Researcher: The target is translation initiation factor IF-3 from a candidate division WWE3 bacterium, possibly just one domain of it.

Target sequence: MGKTKYYPVNEKISADEMRIIDDTGENQGVMSRDDALALAKRKELDLVVVAENAKPPVARMLEFRHFLRQQKDQERKAQRKSKQDIKQLRFGPNIADHDLNVRIKRAERFIDDGDKVKFTVQFRGRMITHKDVGRDKLHQIIEALGEKIDVEKDIWMEGSQMMLIIRPK

Starting binder sequence: ERKLSEVQFFVALEAHQIWLASYLRKIEEQGENSGQFRRDAAQTRENIAALRARYAKQKRAEQ

The predicted pose of the binder on its target:
């Protein structure tokens, strides 16, 4: 089985006491493990620790199989949304400084909105022999955006295109 | 510590926020008699800060 993050559930819970959120979403206070298990059993629900590193840990009462299915579905949707939120900006290696600054400003706005940005330097004809020009432009972009960004995928080539992916810090 | 997915992080965060909201309501209702609830809210804020710090460190450490 690949690593699906298991939540401690029912008898596998080791904490002596925990904060309880019931099946309606209301807090039920701090309970001993045994009291929380008894309450969950009476409601025919599972007791699931959702924040195990907290003091005390936090547990919810819910139907565990349904919870796991919802978690998997949400993780799949989050992964798809993240890929769909990559904004693309394209330019040639000989882009003028003014036009490069326009791309930088647009990228900054995307970064401020929480999006990832993929830059593509498109080489045409003889310009493929001047890859250093494209690389220098991408480095200028990284430097201009500075502490606002992390480099997600460092500069690479695919055919006649040089690419860079950045994300909000 | 176990790695957290983004969904698992938000599940844990939501749980803490439910508790924080409850304590804040009790502080407002009880005023100067709210010392216990103020300590509980402070602890909950610390739990949230620790969760956020753990997740941020995790994201920096890989990928």

Modeller: Every structure and outcome here is a computed view of the interface, and none is an experimental measurement.

Researcher: The first candidate makes the binder substitutions Lys3Trp/Gln8Val/Ala12Lys, one in the opening loop and two in helix 1. What happens?

Modeller: The starting binder has no reliable placement on the target, so the old residues have no known partners. The modelled interaction gets weaker. The new side chains cannot be placed reliably either, so contacts offer no explanation.

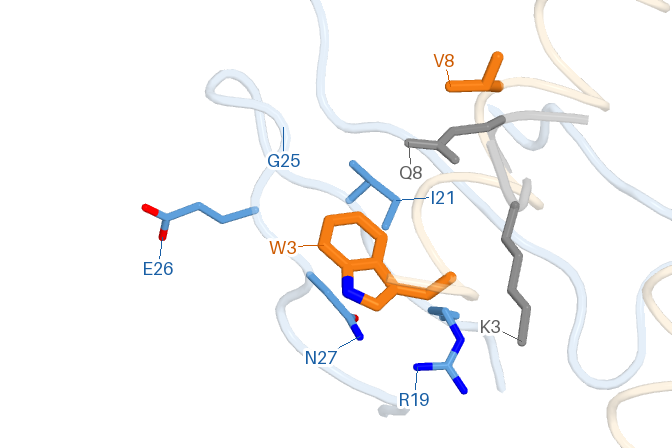
Gln8Val and Lys3Trp near target Arg19, Ile21 and Asn27, with the old binder overlaid on the new pose, old side chains gray, new ones orange and target residues blue. Dashes in these pictures mark polar contacts in a single prediction; only those that persist from model to model count as bonds in the text.

Researcher: What about Trp19Asp/Tyr23Phe, in helix 1 of the starting design?

Modeller: Neither aromatic residue has a defined contact. Predicted affinity decreases. Swapping a large ring for a charge and removing a hydroxyl leaves the docking uncertain.

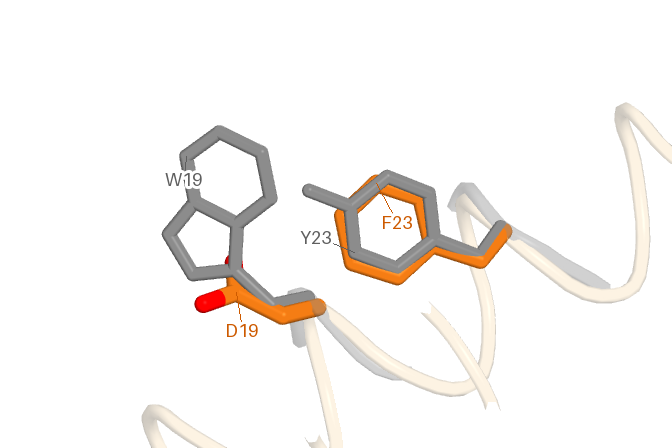
Trp19Asp and Tyr23Phe, old binder overlaid on the new pose, with no target residue close enough to draw.

Researcher: And Gln8Arg/Gln63Arg?

Modeller: These glutamines, in helix 1 and at the tail, have no established partners. The candidate comes out behind in the prediction, and the added positive charges find no dependable site.

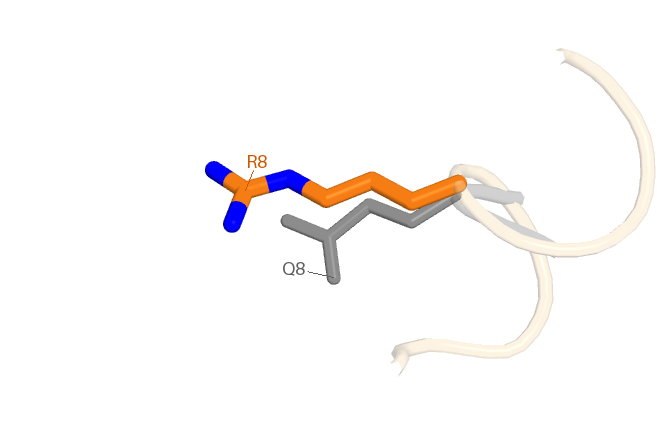
Gln8Arg, old binder overlaid on the new pose, with no target residue in range.

Researcher: How does Arg2His/Trp19Tyr fare?

Modeller: The loop arginine and helix 1 tryptophan lack trustworthy contacts. Predicted affinity is about the same. With a smaller ring at 19 the binder remains unsettled, and the starting design stays.

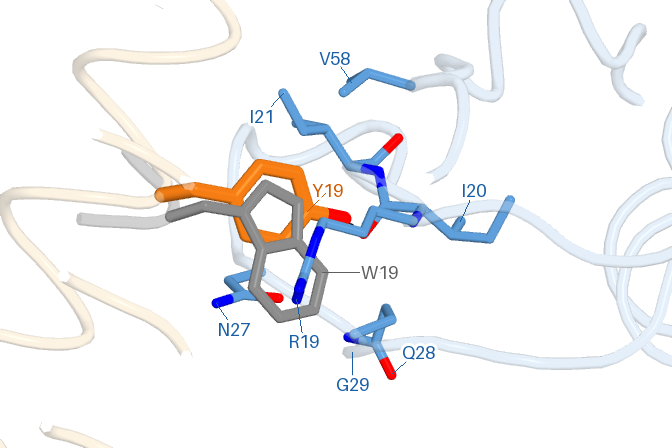
Trp19Tyr with target Arg19, Ile21 and Asn27.

Researcher: Next is Leu4Tyr/Asn47Gln, in the opening loop and helix 2.

Modeller: What either original residue touches is unclear. The modelled interface deteriorates. The larger replacements bring no convincing arrangement that would show why.

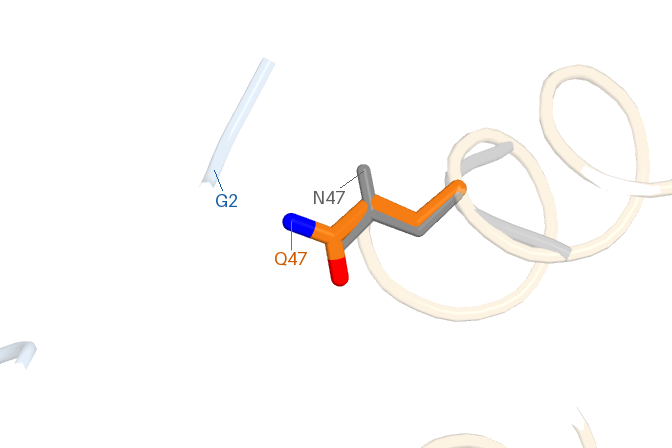
Asn47Gln near target Gly2, old binder overlaid on the new pose.

Researcher: What does Arg2Ser/Val7Glu do?

Modeller: Arg2 in the loop and Val7 in helix 1 have no assignable partners. The pair is expected to reduce affinity. The binder becomes more negative, but its position is too doubtful to blame that.

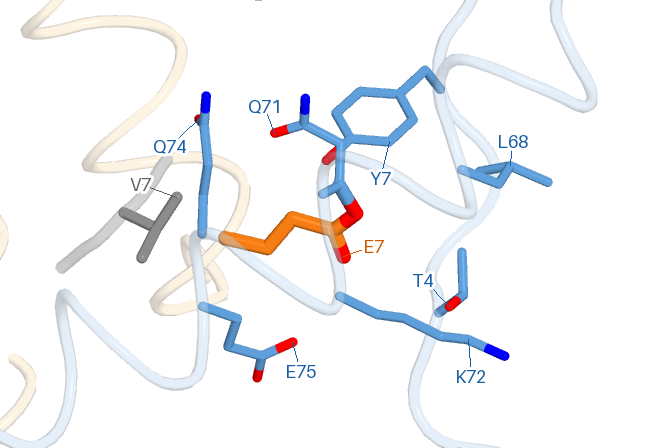
Val7Glu with target Tyr7, Gln71, Gln74 and Glu75.

Researcher: And one substitution in each helix, Val11Gly/Arg54Tyr?

Modeller: Both start without dependable contacts. Predicted affinity falls, and docking stays ambiguous. Glycine tends to destabilize helices, which may contribute.

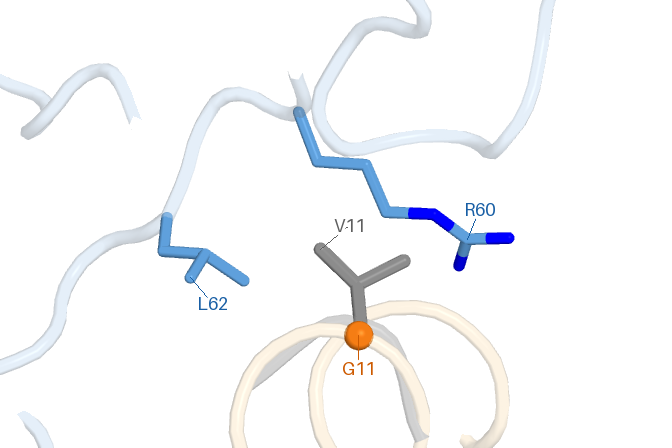
Val11Gly near target Arg60 and Leu62, old binder overlaid on the new pose.

Researcher: What about Arg2Gln/Ala15Asp?

Modeller: Neither the loop arginine nor the helix 1 alanine has a known partner. The modelled interaction weakens, with no clear pose afterward. Aspartate suits a helix less well than alanine, a possible cost.

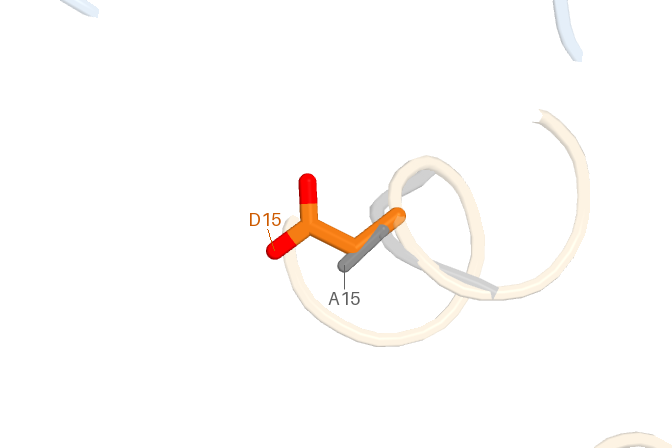
Ala15Asp, old binder overlaid on the new pose, with no target residue near enough to show.

Researcher: Suppose the pairing is Ala15Asp/Asn47His instead.

Modeller: Asn47 in helix 2 is as unplaced as Ala15. This also comes out behind in the prediction and still lacks a firm site. Asp15 is common to both losses, though it never appears alone.

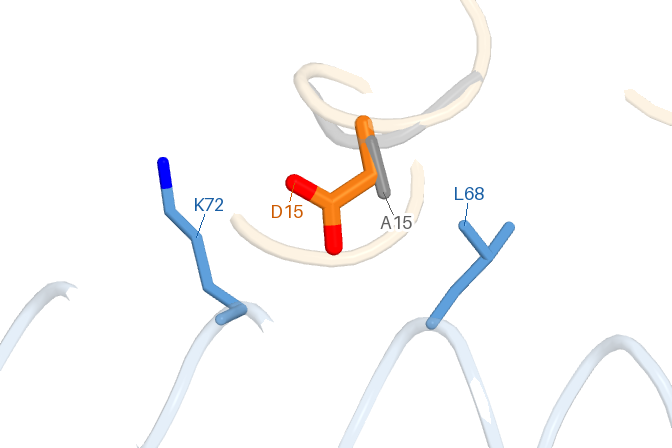
Ala15Asp near target Leu68 and Lys72, old binder overlaid on the new pose.

Researcher: How about Gln8Ile/His16Phe, both in helix 1?

Modeller: These polar residues have no settled contacts. Their replacement is expected to reduce affinity. The extra hydrophobic surface does not give the binder a definite place to sit.

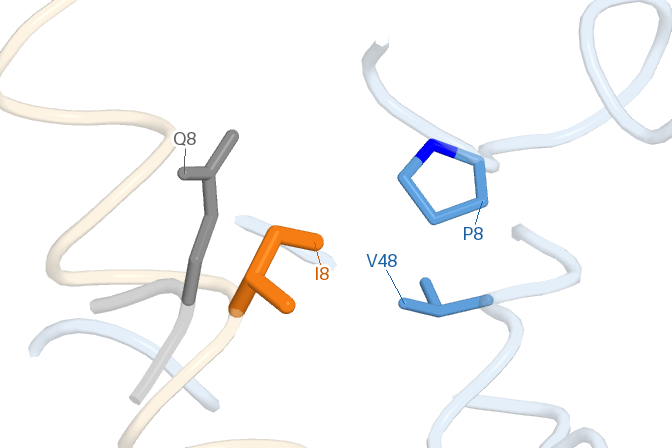
Gln8Ile near target Pro8 and Val48, old binder overlaid on the new pose.

Researcher: Then Glu1Leu/Thr44Tyr/Gln63Arg?

Modeller: Those are the two chain ends and a helix 2 position, all without identifiable partners. The modelled interface gets worse, and the placement is too uncertain to suggest a cause.

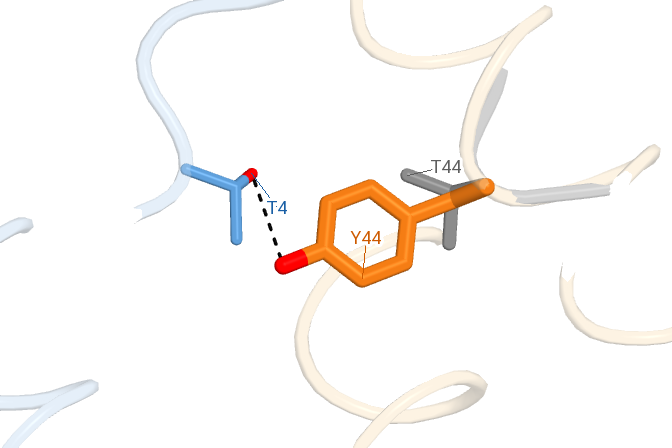
Thr44Tyr near target Thr4, old binder overlaid on the new pose.

Researcher: What comes of Glu1Asn/Asn47Phe?

Modeller: Neither the terminal glutamate nor the helix 2 asparagine has a secure contact. Predicted affinity decreases. The new ring finds no reliable partner, and the starting sequence remains the best design so far.

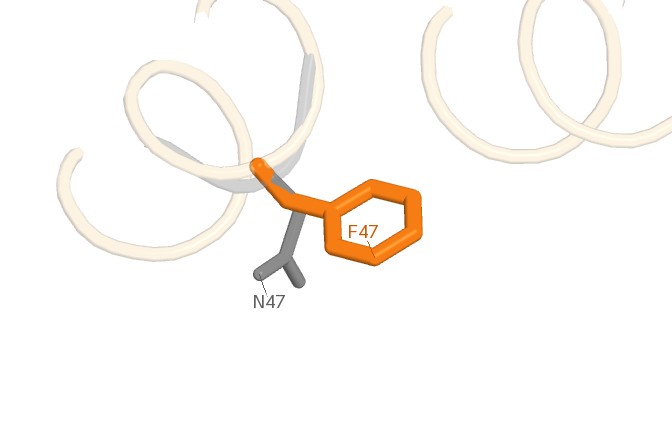
Asn47Phe, old binder overlaid on the new pose, with no target residue within drawing distance.

Researcher: And Gln8Glu/Tyr23Asp, in helix 1?

Modeller: Both old residues lack defined partners. The modelled interaction gets much stronger, and this becomes the best design so far. The binder now has a credible position, with Glu8 grazing target Tyr6 and Tyr7, and Asp23 grazing target Asn27.

Such light contacts hardly explain so large a gain. The added negative charge may suit a target surface bearing Arg19, Lys55 and Arg60, or losing the bulky tyrosine may let the helix settle. Neither substitution can take the credit alone.

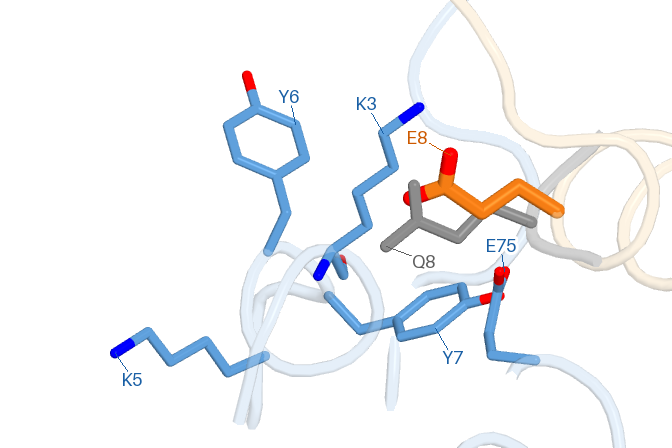
Gln8Glu with target Lys5, Tyr6 and Tyr7.

Researcher: On that design, what does Glu1Gln/Asp40Glu/Gln43Glu do?

Modeller: Glu1 just brushes target Asn53. In helix 2, Asp40 makes a salt bridge and a backbone hydrogen bond with target Arg19, while Gln43 rests against target Lys55. The candidate comes out behind in the prediction.

Gln1 still brushes Asn53. Glu43 takes over the salt bridge to Arg19, and Glu40 only skims target Arg19 and Asn27. The shorter aspartate probably fits that arginine better, and moving the charge pair may not repay the lost contacts.

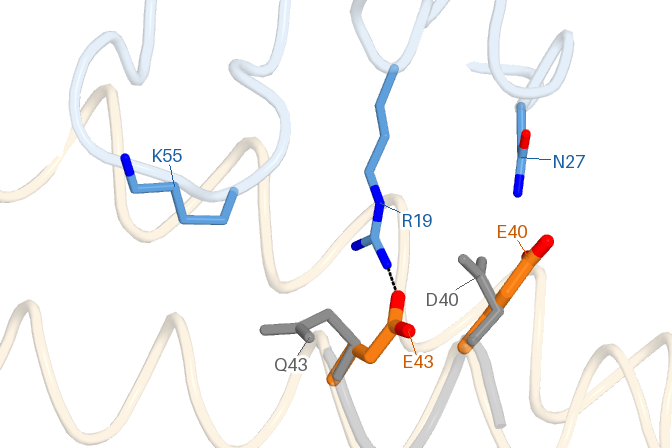
Asp40Glu and Gln43Glu with target Arg19, Asn27 and Lys55.

Researcher: What about Asp23Tyr/Arg54Asn/Tyr55Trp?

Modeller: Asp23 lightly meets target Asn27. In helix 2, Arg54 lightly meets target Asn53, and Tyr55 has no lasting contact. Predicted affinity drops sharply, and the binder loses its defined position. That fits a role for Asp23 in the earlier gain, although the helix 2 substitutions could also be responsible.

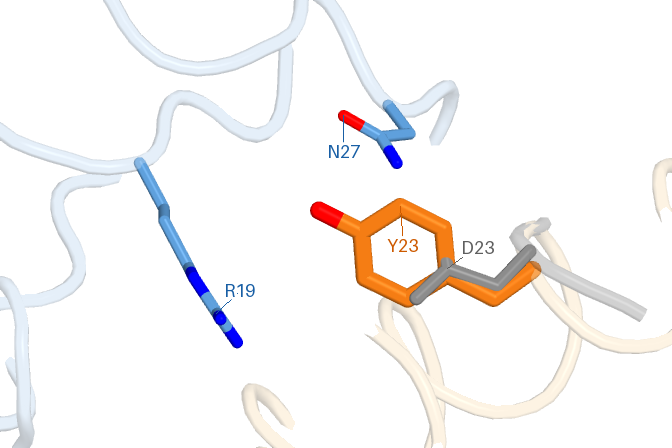
Asp23Tyr with target Arg19 and Asn27.

Researcher: Next is Arg2Lys/Trp19Tyr, on the design with Glu8 and Asp23.

Modeller: Arg2 leans on target Tyr6, and Trp19 spreads over target Arg19, Ile20, Ile21, Asn27 and Gly29. The modelled interface improves, so both substitutions are carried forward.

Lys2 forms a salt bridge with target Glu52. Tyr19 still lies against target Arg19, Ile21 and Asn27, and adds a backbone hydrogen bond with Asn27. Binder Ala15 reaches target Val50, and Ser22 meets target Glu26 and hydrogen bonds to the Asn27 backbone. Binder Asn47, however, lets go of target Ala54 and Lys55.

The smaller ring may help helix 1 seat itself. Tyr19 brought no gain alongside His2 in the undocked design, so any benefit seems to depend on context.

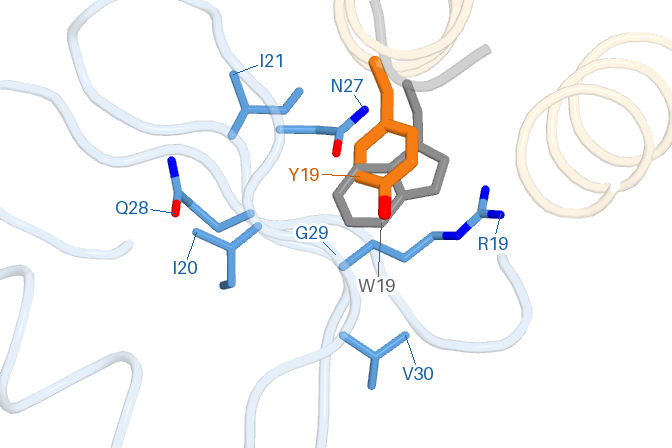
Trp19Tyr with target Arg19, Ile20, Ile21, Asn27 and Gly29.

Researcher: How does Val7Met/Ile18Leu/Tyr19Ser compare, all in helix 1?

Modeller: Val7 sits against Gln71, Gln74 and Glu75 on a target helix. Ile18 touches target Ile21 and Gly25, and Tyr19 has the contacts just described. The set is expected to enhance affinity and becomes the best design so far.

Met7 lies along Gln71 and Gln74, while Leu18 and Ser19 both meet Ile21. Binder Ala15 shifts from target Val50 to Arg60, and Asp40 gains packing against target Arg19 and a hydrogen bond to Asn27. Binder Ser22 and Lys26 each lose a hydrogen bond to Asn27. Removing the ring plausibly makes room for Asp40, and flexible methionine may suit the glutamines, but the effects are not separated.

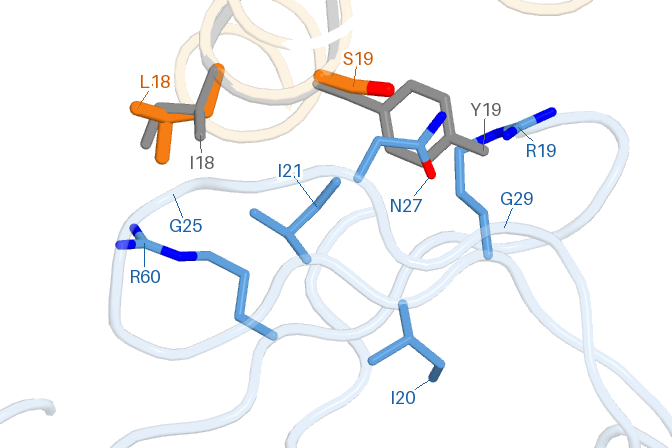
Tyr19Ser and Ile18Leu with target Arg19, Ile21, Gly25, Asn27 and Arg60.

Researcher: What about Lys2Arg/Glu29Arg?

Modeller: In this design, neither Lys2 in the loop nor Glu29 in helix 1 holds a persistent target contact. Predicted affinity is essentially unchanged, so neither substitution is kept. Arg2 pairs with target Glu52, and Arg29 stays unengaged. An exposed salt bridge on a mobile end probably adds little.

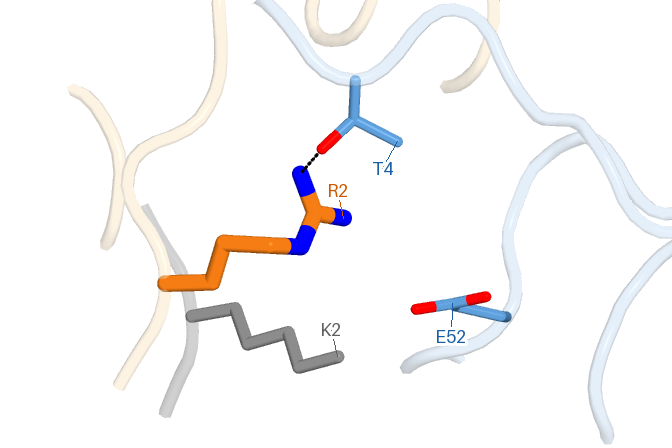
Lys2Arg with target Thr4 and Glu52.

Researcher: And Met7Val/Ser19Tyr, with Leu18 left in place?

Modeller: Met7 rests on target Gln71 and Gln74, and Ser19 on target Ile21. The modelled interaction gets weaker.

Val7 touches target Gln71 and Glu75. Tyr19 recovers its contacts with target Arg19, Ile21 and Asn27. Binder Ser22 and Lys26 hydrogen bond to Asn27 again, and Thr44 bonds to target Arg19. Yet Ala15 leaves target Arg60, Leu18 leaves Ile21, and Asp40 no longer nestles against Arg19. That packing seems to outweigh the added hydrogen bonds. The result supports Met7 and Ser19 as a pair, without showing which matters more.

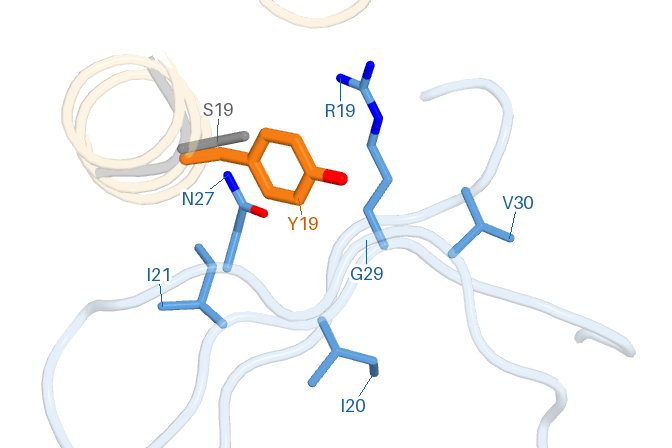
Ser19Tyr with target Arg19, Ile21 and Asn27, old binder overlaid on the new pose.

Researcher: Which design is best overall?

Modeller: The one carrying Arg2Lys/Val7Met/Gln8Glu/Ile18Leu/Trp19Ser/Tyr23Asp. It comes out far ahead of the start in the prediction, with a confidently modelled interface.

Final binder sequence: EKKLSEMEFFVALEAHQLSLASDLRKIEEQGENSGQFRRDAAQTRENIAALRARYAKQKRAEQ

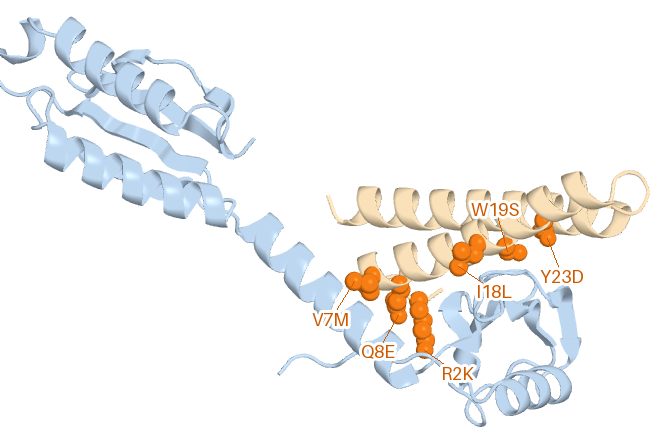
The final complex, with the target pale blue, the binder pale orange and side chains that differ from the start as orange spheres.

Researcher: What does this target want from a binder?

Modeller: The predictions favor a first helix with nonpolar or small side chains along its contact face. Met7 lies on target Gln71 and Gln74, and Val11 on target Tyr7, Val50 and Phe67. Ala12 meets target Ala51, Ala15 meets target Arg60, and Leu18 and Ser19 cover target Ile21.

Around these, they favor matched polar groups. Binder Glu8 lies against target Tyr7, and Glu14 pairs with target Arg60. Ser22 and Asp23 hydrogen bond to target Asn27, while Ser22, Arg25 and Lys26 engage target Glu26. From helix 2, the short acid Asp40 and the neutral Gln43 hold target Arg19, and Gln43 and Asn47 hydrogen bond to the backbone of target Lys55.

They lean against bulky rings at binder positions 19 and 23, glycine at 11, aspartate at 15, and glutamates at 40 and 43, and they show no benefit from a salt bridge at position 2. Each of these substitutions came with others, so these are predicted preferences of combinations, and real binding remains unknown.